# Mutating a minibinder against parvalbumin

The target is parvalbumin from Colubroidea.

Target sequence: MSMSDFLSPLDIAAAIQAFQAPGSFDHRKFFQLTGMSKKSVNQIKNIFKLLDDDENGVIEEDELPFFLQKFQPGARLLTATEMEKFMAAGDRDRDGKVGAEEFQEMVQS

Starting binder sequence: SEEELRDLERFKRVLERFYERIKLMRIFGEDPRREKRIARRILLYIERVGRFSPELQELVDEIREKIDELEKLAEEVEREYRRLHGQ

Here is the predicted structure of the unmutated complex.
């Protein structure tokens, strides 16, 4: 199971290119440009499993700078402001973590 | 660049927190695999910074040393974890 089973590599590259400027990243637009927002709940949860390198059921704040690199290894780091915006949208219980359900809600919101 | 400097200072603090966390993980029998993996990603980033921004090399060297110390501790804790949870 790989990311290309769910998302087009061309769409991913275009989305990352669209947000190449530091500070420009918008997670909602990223999900739309990659086609993730149109996937079923089960497909989004499978994508989450690919993003969850540690298989612990969460994406934690300390790994969030590398979020784009999970889709394309040479991608830039997220800025502190971009990380804060992402966590504000996804971390509803304010524990510094985004679970599969929270991620699915972010993608479809 | 200023952005690179801010990233390096942030990662230095992250590594300091991870080191203390791994000491606790040893006590509680927890696996530091996540902290080790993130430290390796930080290493790849700082090697790029050192190559293309030599004015930051002293800070890069400091962070590399912190990663070395963290990896040594994490490997010890990881081995102890494996003994507790498998053969």
């Amino acid at each position: 199971m790989s990311m290309s089973d769910f998302l087009s590599p061309l769409d991913i590259a275009a989305a990352i290119q669209a947000f190449q400027a530091p500070g420009s990243f918008d997670h909602r637009k990223f999900f739309q440009l990659t086609g993730m927002s149109k996937k079923s709940v089960n497909q989004i949860k499978n994508i989450f499993k690919l993003l969850d390198d540690d298989e612990n059921g969460v994406i934690e704040e300390d790994e969030l700078p590398f979020f784009l690199q999970k889709f394309q290894p040479g991608a830039r780091l997220l800025t502190a402001t971009e990380m804060e915006k992402f966590m504000a949208a996804g971390d509803r219980d304010r524990d510094g973590k985004v679970g599969a359900e929270e991620f699915q809600e972010m993608v479809q919101s | 660049s200023e952005e690179e400097l801010r990233d390096l200072e942030r990662f230095k603090r992250v590594l300091e927190r991870f080191y203390e966390r791994i000491k606790l993980m040893r006590i509680f029998g927890e696996d530091p695999r996540r902290e080790k993996r993130i430290a390796r990603r930080i290493l790849l980033y700082i090697e790029r910074v050192g190559r293309f921004s030599p004015e930051l090399q002293e800070l890069v060297d400091e962070i590399r040393e912190k990663i070395d110390e963290l990896e040594k501790l994490a490997e010890e804790v990881e081995r102890e974890y494996r003994r507790l949870h498998g053969q």

All structures and binding effects described here are computed predictions, and none has been measured.

## Candidate 1: R10V and Y45R

Provided R10V and Y45R are present, the binder's hold on the target is predicted to loosen. In the starting binder, Arg10 on helix 1 rests against target Met83, and Tyr45 on helix 2 against target Leu77. The variant has no reliable bound model. Valine may be too short to reach the methionine, and arginine may suit the nonpolar leucine poorly, but the two effects cannot be separated. The starting binder remains the parent sequence.

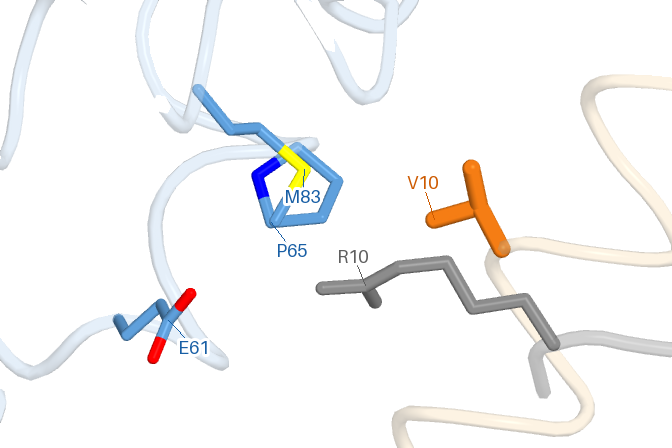
R10V near target Glu61, Pro65 and Met83, with the old side chain in gray, the new one in orange and target residues in blue. Here and below, any dashes link polar atoms that lie close in one sampled model; a bond that most other predictions lack is treated as absent in the text.

## Candidate 2: R34G

What R34G does to predicted binding is weaken it. The binder's Arg34, on helix 2, lies against target Asp54 and Glu60 and forms salt bridges with target Glu60 and Asp62. The variant's placement is uncertain, but glycine has no side chain to offer this acidic cluster, and its flexibility may also loosen the helix. The mutation is dropped.

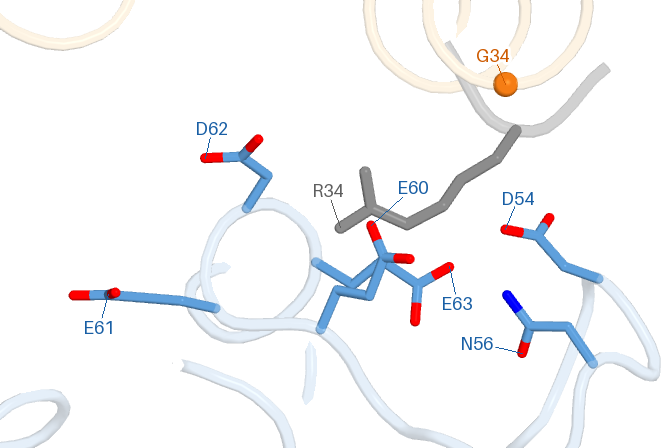
R34G beside target Asp54, Glu60, Asp62 and Glu63.

## Candidate 3: R34P

If R34P is made, the binder is expected to bind the target worse. Proline cannot form the salt bridges to target Glu60 and Asp62 either, and no dependable complex emerges. Losing the positive charge would explain both results at this position, though proline and glycine are also both poor helix formers. The binder keeps Arg34.

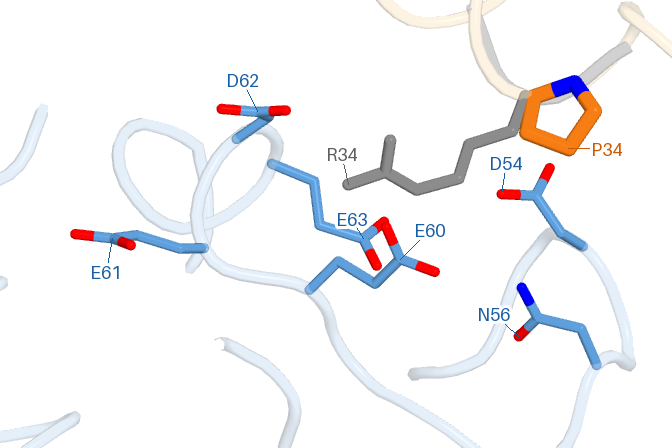
R34P laid onto the parent's pose, near target Asp54, Glu60, Asp62 and Glu63.

## Candidate 4: R10F and R41K

Compared with the parent sequence, the variant carrying R10F and R41K is predicted to bind better. The binder's Phe10 keeps the contact with target Met83 and adds target Pro65, both nonpolar partners suited to an aromatic ring. On helix 2, binder Lys41 still touches target Phe66. It gives up the arginine's salt bridge to target Asp53, but also its close approach to the like-charged target Lys70.

Elsewhere, binder Val14 meets target Asp62, while binder Ile38 leaves target Glu63. Broader packing, reduced repulsion or both could account for the gain. The two mutations go forward in the new parent sequence.

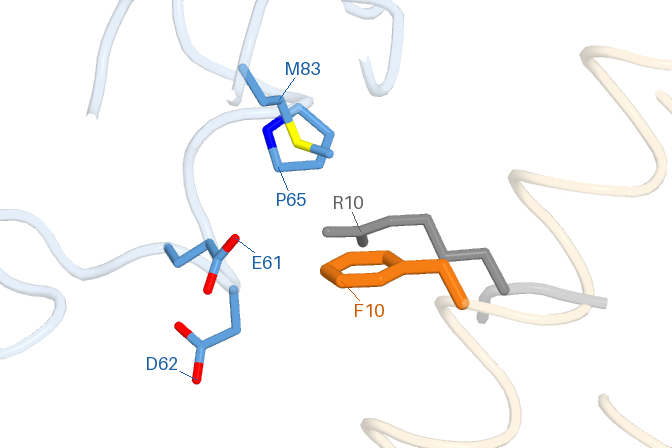
R10F among target Glu61, Asp62, Pro65 and Met83.

## Candidate 5: E65K

The binder is changed by E65K, and what follows for predicted binding is essentially no net effect. This position on helix 3 makes no lasting contact with the target as either glutamate or lysine, which is probably why reversing its charge matters little. Binder Glu3 picks up a contact with target Thr79, without evident benefit. The mutation is not kept.

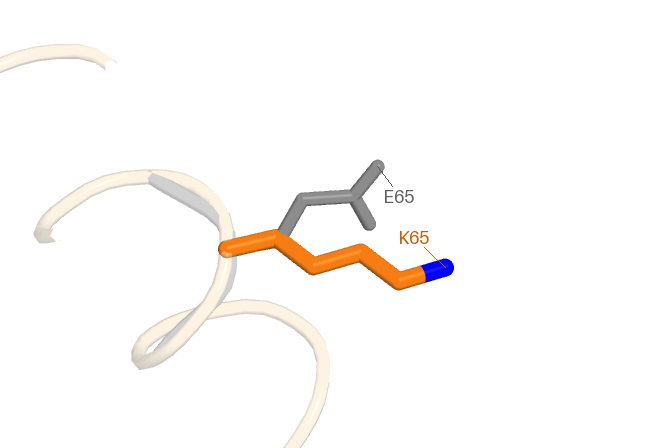
E65K with the old binder laid onto the new pose and no target residue close enough to draw.

## Candidate 6: K41L

With K41L present, the binder's modelled grip on the target slackens. The parent's Lys41 leans on target Phe66, so leucine might seem a natural fit, yet the variant cannot be placed with confidence. The site also has polar target neighbors, including Asp53, and may prefer a long, flexible chain with a charged tip. Lys41 stays in the binder.

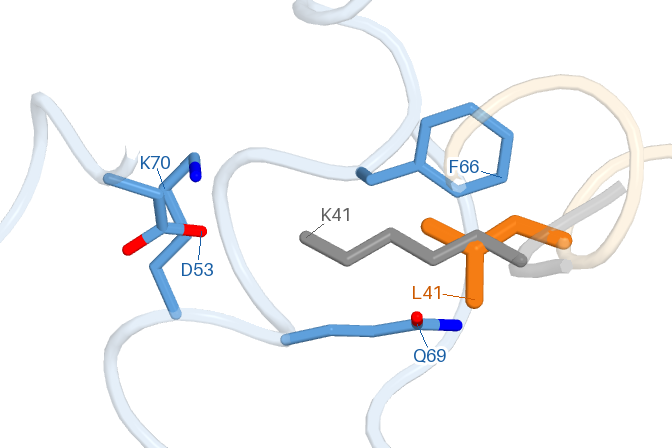
K41L near target Asp53, Phe66, Gln69 and Lys70.

## Candidate 7: F11D

What F11D does to computed binding is weaken it sharply. The binder's Phe11, on helix 1, sits against target Pro65, Phe66 and Leu77, and with aspartate there the model finds no convincing bound arrangement. A short, charged side chain would cover little of this hydrophobic patch and be costly to remove from water, which likely explains the loss. The parent sequence is unchanged.

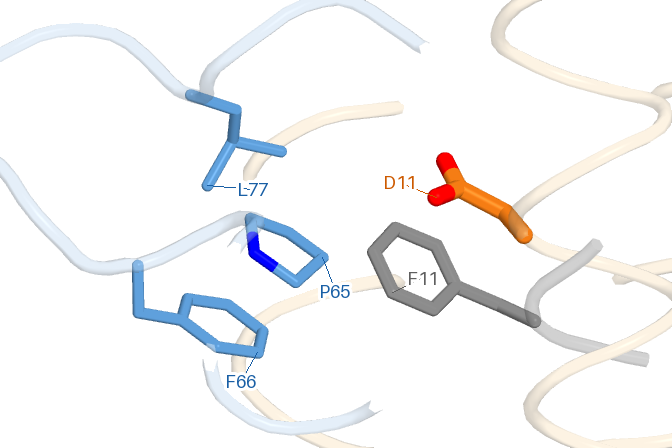
F11D facing target Pro65, Phe66 and Leu77.

## Candidate 8: K41I and I42L

Set against the parent sequence, the variant with K41I and I42L is predicted to bind far worse. On the parent's helix 2, Lys41 contacts target Phe66 and Ile42 only grazes it. Where their replacements would sit is unresolved. Losing the lysine may hurt as it does in K41L, and beta-branched isoleucine may fit awkwardly, but I42L could contribute too. Neither mutation goes forward.

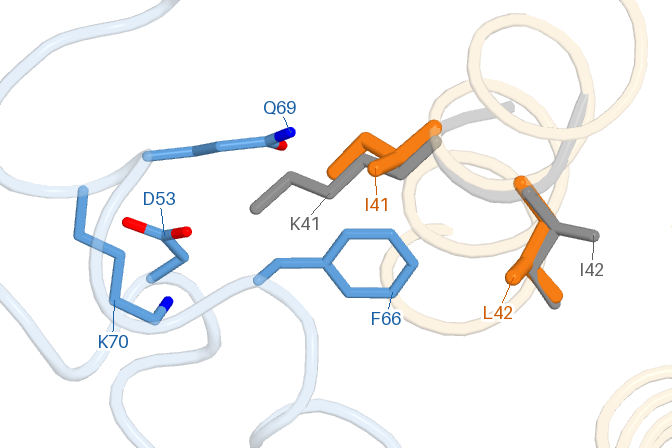
K41I and I42L laid onto the parent's pose, near target Asp53, Phe66, Gln69 and Lys70.

## Candidate 9: Y45F

If Y45F is made, the binder is expected to bind about equally well. Its Phe45 meets target Leu77 just as the tyrosine does, suggesting that the ring does the work and the hydroxyl is dispensable. Binder Glu3 again comes into contact with target Thr79. The parent sequence retains Tyr45.

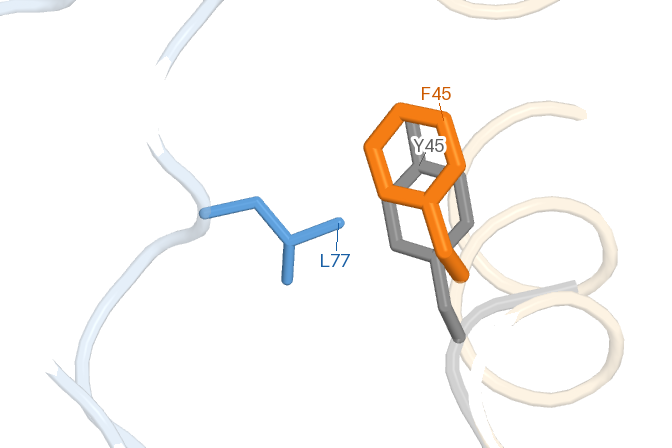
Y45F next to target Leu77.

## Candidate 10: V14H

The V14H variant is compared with the parent sequence, and its predicted binding is worse. The binder's Val14, on helix 1, lies against target Asp62. Histidine could in principle hydrogen bond to that aspartate, but the variant yields no trustworthy pose to inspect. One possibility is that the larger ring crowds a spot where valine fits. The valine is retained.

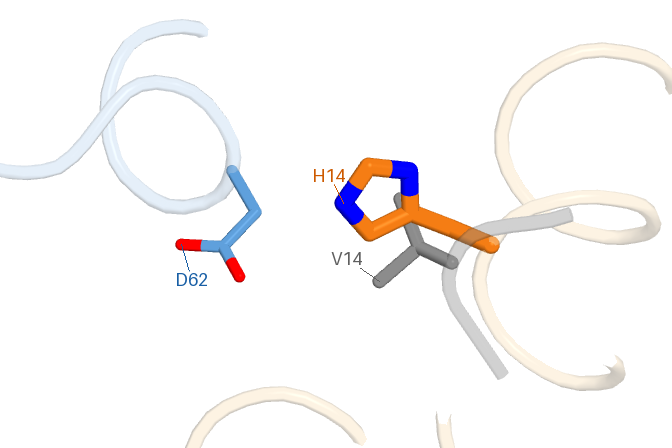
V14H beside target Asp62.

## Candidate 11: F10H and F18K

The binder is changed by F10H and F18K, and the computed result is impaired binding. Its His10 still touches target Met83 but loses the phenylalanine's contact with target Pro65. Further along helix 1, binder Lys18 stays against target Asp62, as Phe18 does in the parent, and adds a salt bridge, while binder Val14 loses touch with that aspartate.

The new charge pair apparently does not make up for the lost packing, although neither mutation can be blamed alone. Both are discarded.

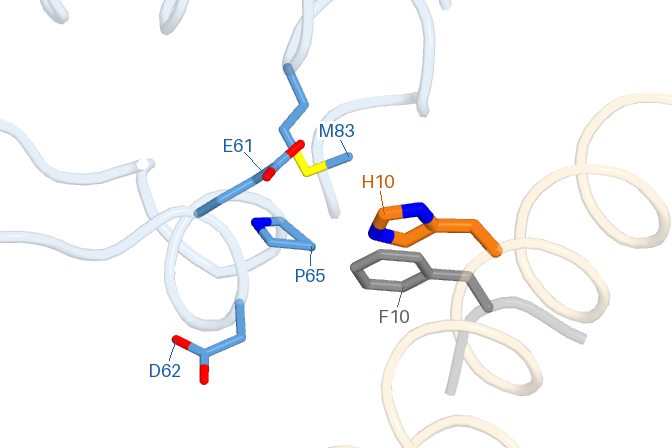
F10H among target Glu61, Asp62, Pro65 and Met83.

## Candidate 12: L5R

Provided L5R is present, the binder's hold on the target is predicted to tighten greatly. Neither leucine nor arginine at this helix 1 position touches the target consistently, so the residue's own contacts do not explain the result.

Nearby, binder Glu3 now rests on target Thr79 and hydrogen bonds to it and to the backbone of target Thr81, while binder Phe11 loses its contact with target Phe66. The arginine may act indirectly, by changing how the start of the helix sits. L5R joins the parent sequence.

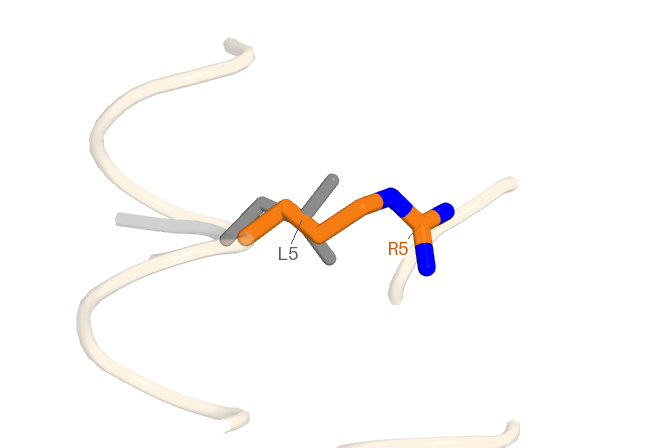
L5R with the old binder laid onto the new pose and no target residue near enough to show.

## Candidate 13: Y45I

What Y45I does to predicted binding is weaken it severely. The parent's Tyr45 covers target Leu77, whereas the isoleucine variant settles into no well-defined complex. Since phenylalanine is tolerated here, the position seems to need the reach or flat face of an aromatic ring, beyond simple hydrophobicity. The mutation is left out.

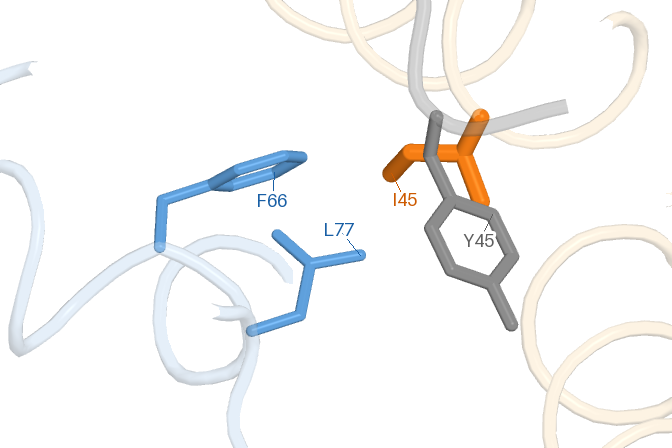
Y45I near target Phe66 and Leu77.

## Candidate 14: E3H and R37V

If E3H and R37V are made, the binder is expected to bind far worse. In the parent sequence, Glu3 on helix 1 hydrogen bonds with target Thr79 and Thr81, including the latter's backbone, and Arg37 on helix 2 forms a salt bridge with target Asp54. Neither replacement keeps a stable contact. Polar anchors on both helices vanish together, so the share of each in the loss is unknown. The binder keeps both original residues.

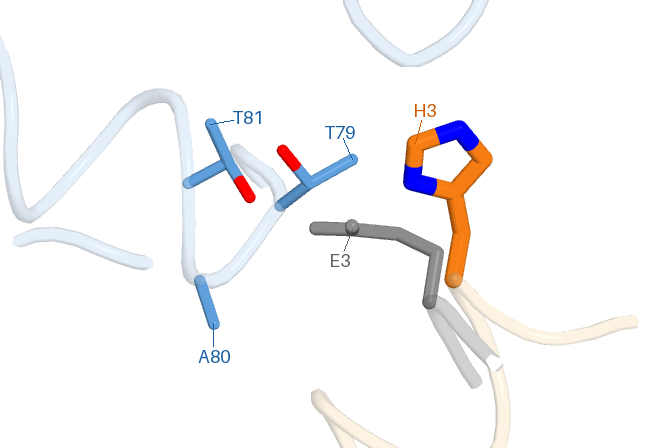
E3H beside target Thr79, Ala80 and Thr81.

## Candidate 15: F11M

Against the parent sequence, the F11M variant's modelled binding comes out far worse. Where binder Phe11 presses on target Pro65 and Leu77, methionine only brushes them. Binder Glu3 also loses its hydrogen bond to the backbone of target Thr81. Taken with F11D, this suggests that the patch needs a broad, rigid ring, which even a nonpolar flexible chain cannot replace. The phenylalanine stays.

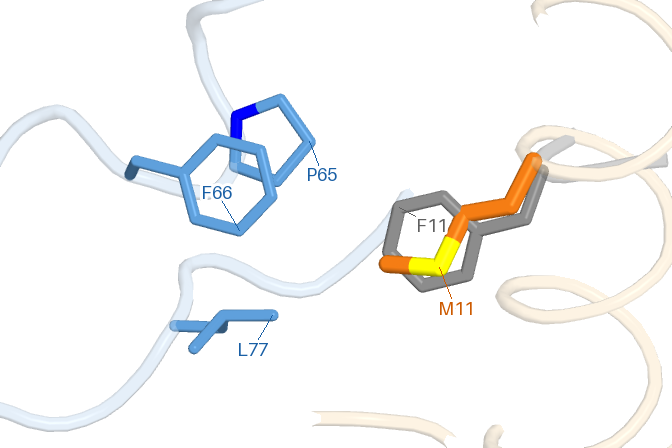
F11M facing target Pro65, Phe66 and Leu77.

## Candidate 16: D7L

The binder is changed by D7L, and what follows for predicted binding is a large enhancement. Its Asp7, on helix 1, hydrogen bonds to the backbone of target Ala80. Leucine trades that bond for packing against target Pro65 and Leu77, the same patch that binder Phe11 covers.

Other binder residues gain contacts too: Arg6 with target Ala80, Phe10 with target Asp62, and Phe11 with target Phe66. Binder Glu3 loses its hydrogen bond to target Thr79. Replacing a charge beside a hydrophobic patch with a nonpolar side chain plausibly outweighs the lost hydrogen bonds. D7L is kept.

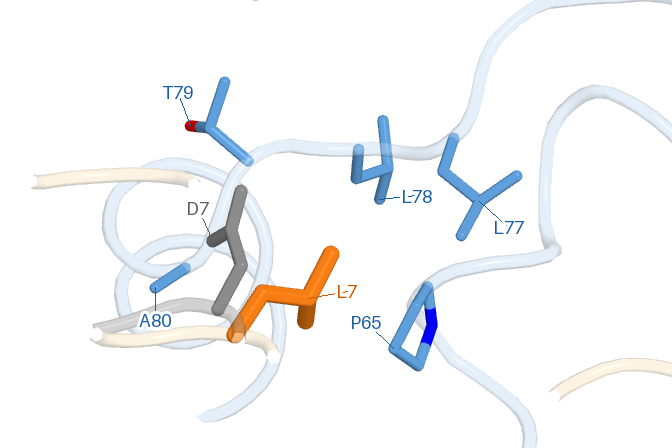
D7L near target Pro65, Leu77, Thr79 and Ala80.

## The design with L5R, D7L, R10F and R41K

The best design overall is candidate 16, which carries L5R, D7L, R10F and R41K. It is predicted to bind far better than the starting binder, and its interface is modelled with confidence.

Its sequence: SEEERRLLEFFKRVLERFYERIKLMRIFGEDPRREKRIARKILLYIERVGRFSPELQELVDEIREKIDELEKLAEEVEREYRRLHGQ

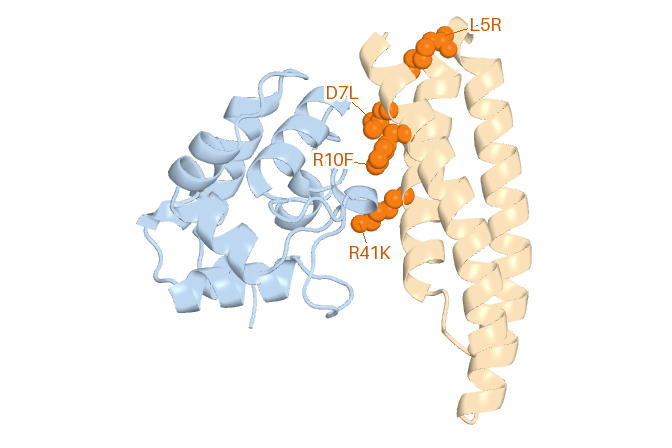
The whole complex, with the target in pale blue, the binder in pale orange and the side chains changed by L5R, D7L, R10F and R41K as orange spheres.

## What this parvalbumin wants from a binder

The predictions favor thorough nonpolar coverage of target Pro65, Phe66, Leu77 and Met83. The binder supplies it with Leu7, Phe10 and Phe11 on helix 1 and a tyrosine or phenylalanine at position 45 on helix 2. Single mutations support the choices at positions 7, 11 and 45, while position 10 is only ever changed alongside another.

Around that patch, the models favor complementary polar groups. Binder Arg34 pairs with target Asp54, Glu60, Asp62 and Glu63, and binder Arg37 with target Asp54. Near the start of helix 1, binder Glu3 hydrogen bonds to the backbone of target Ala80 and Thr81, and binder Arg6 forms a salt bridge with target Glu84. The binder also fares well with a compact valine at 14, a lysine at 41 and an arginine at 5, whose benefit appears to be indirect.

On the binder, the predictions argue against removing the rings at 11 or 45, leaving aspartate at 7, or placing histidine at 14, glycine or proline at 34, or a branched hydrophobic residue at 41. They also disfavor removing Glu3 and Arg37 together, and suggest that an added salt bridge may not repay the loss of existing packing.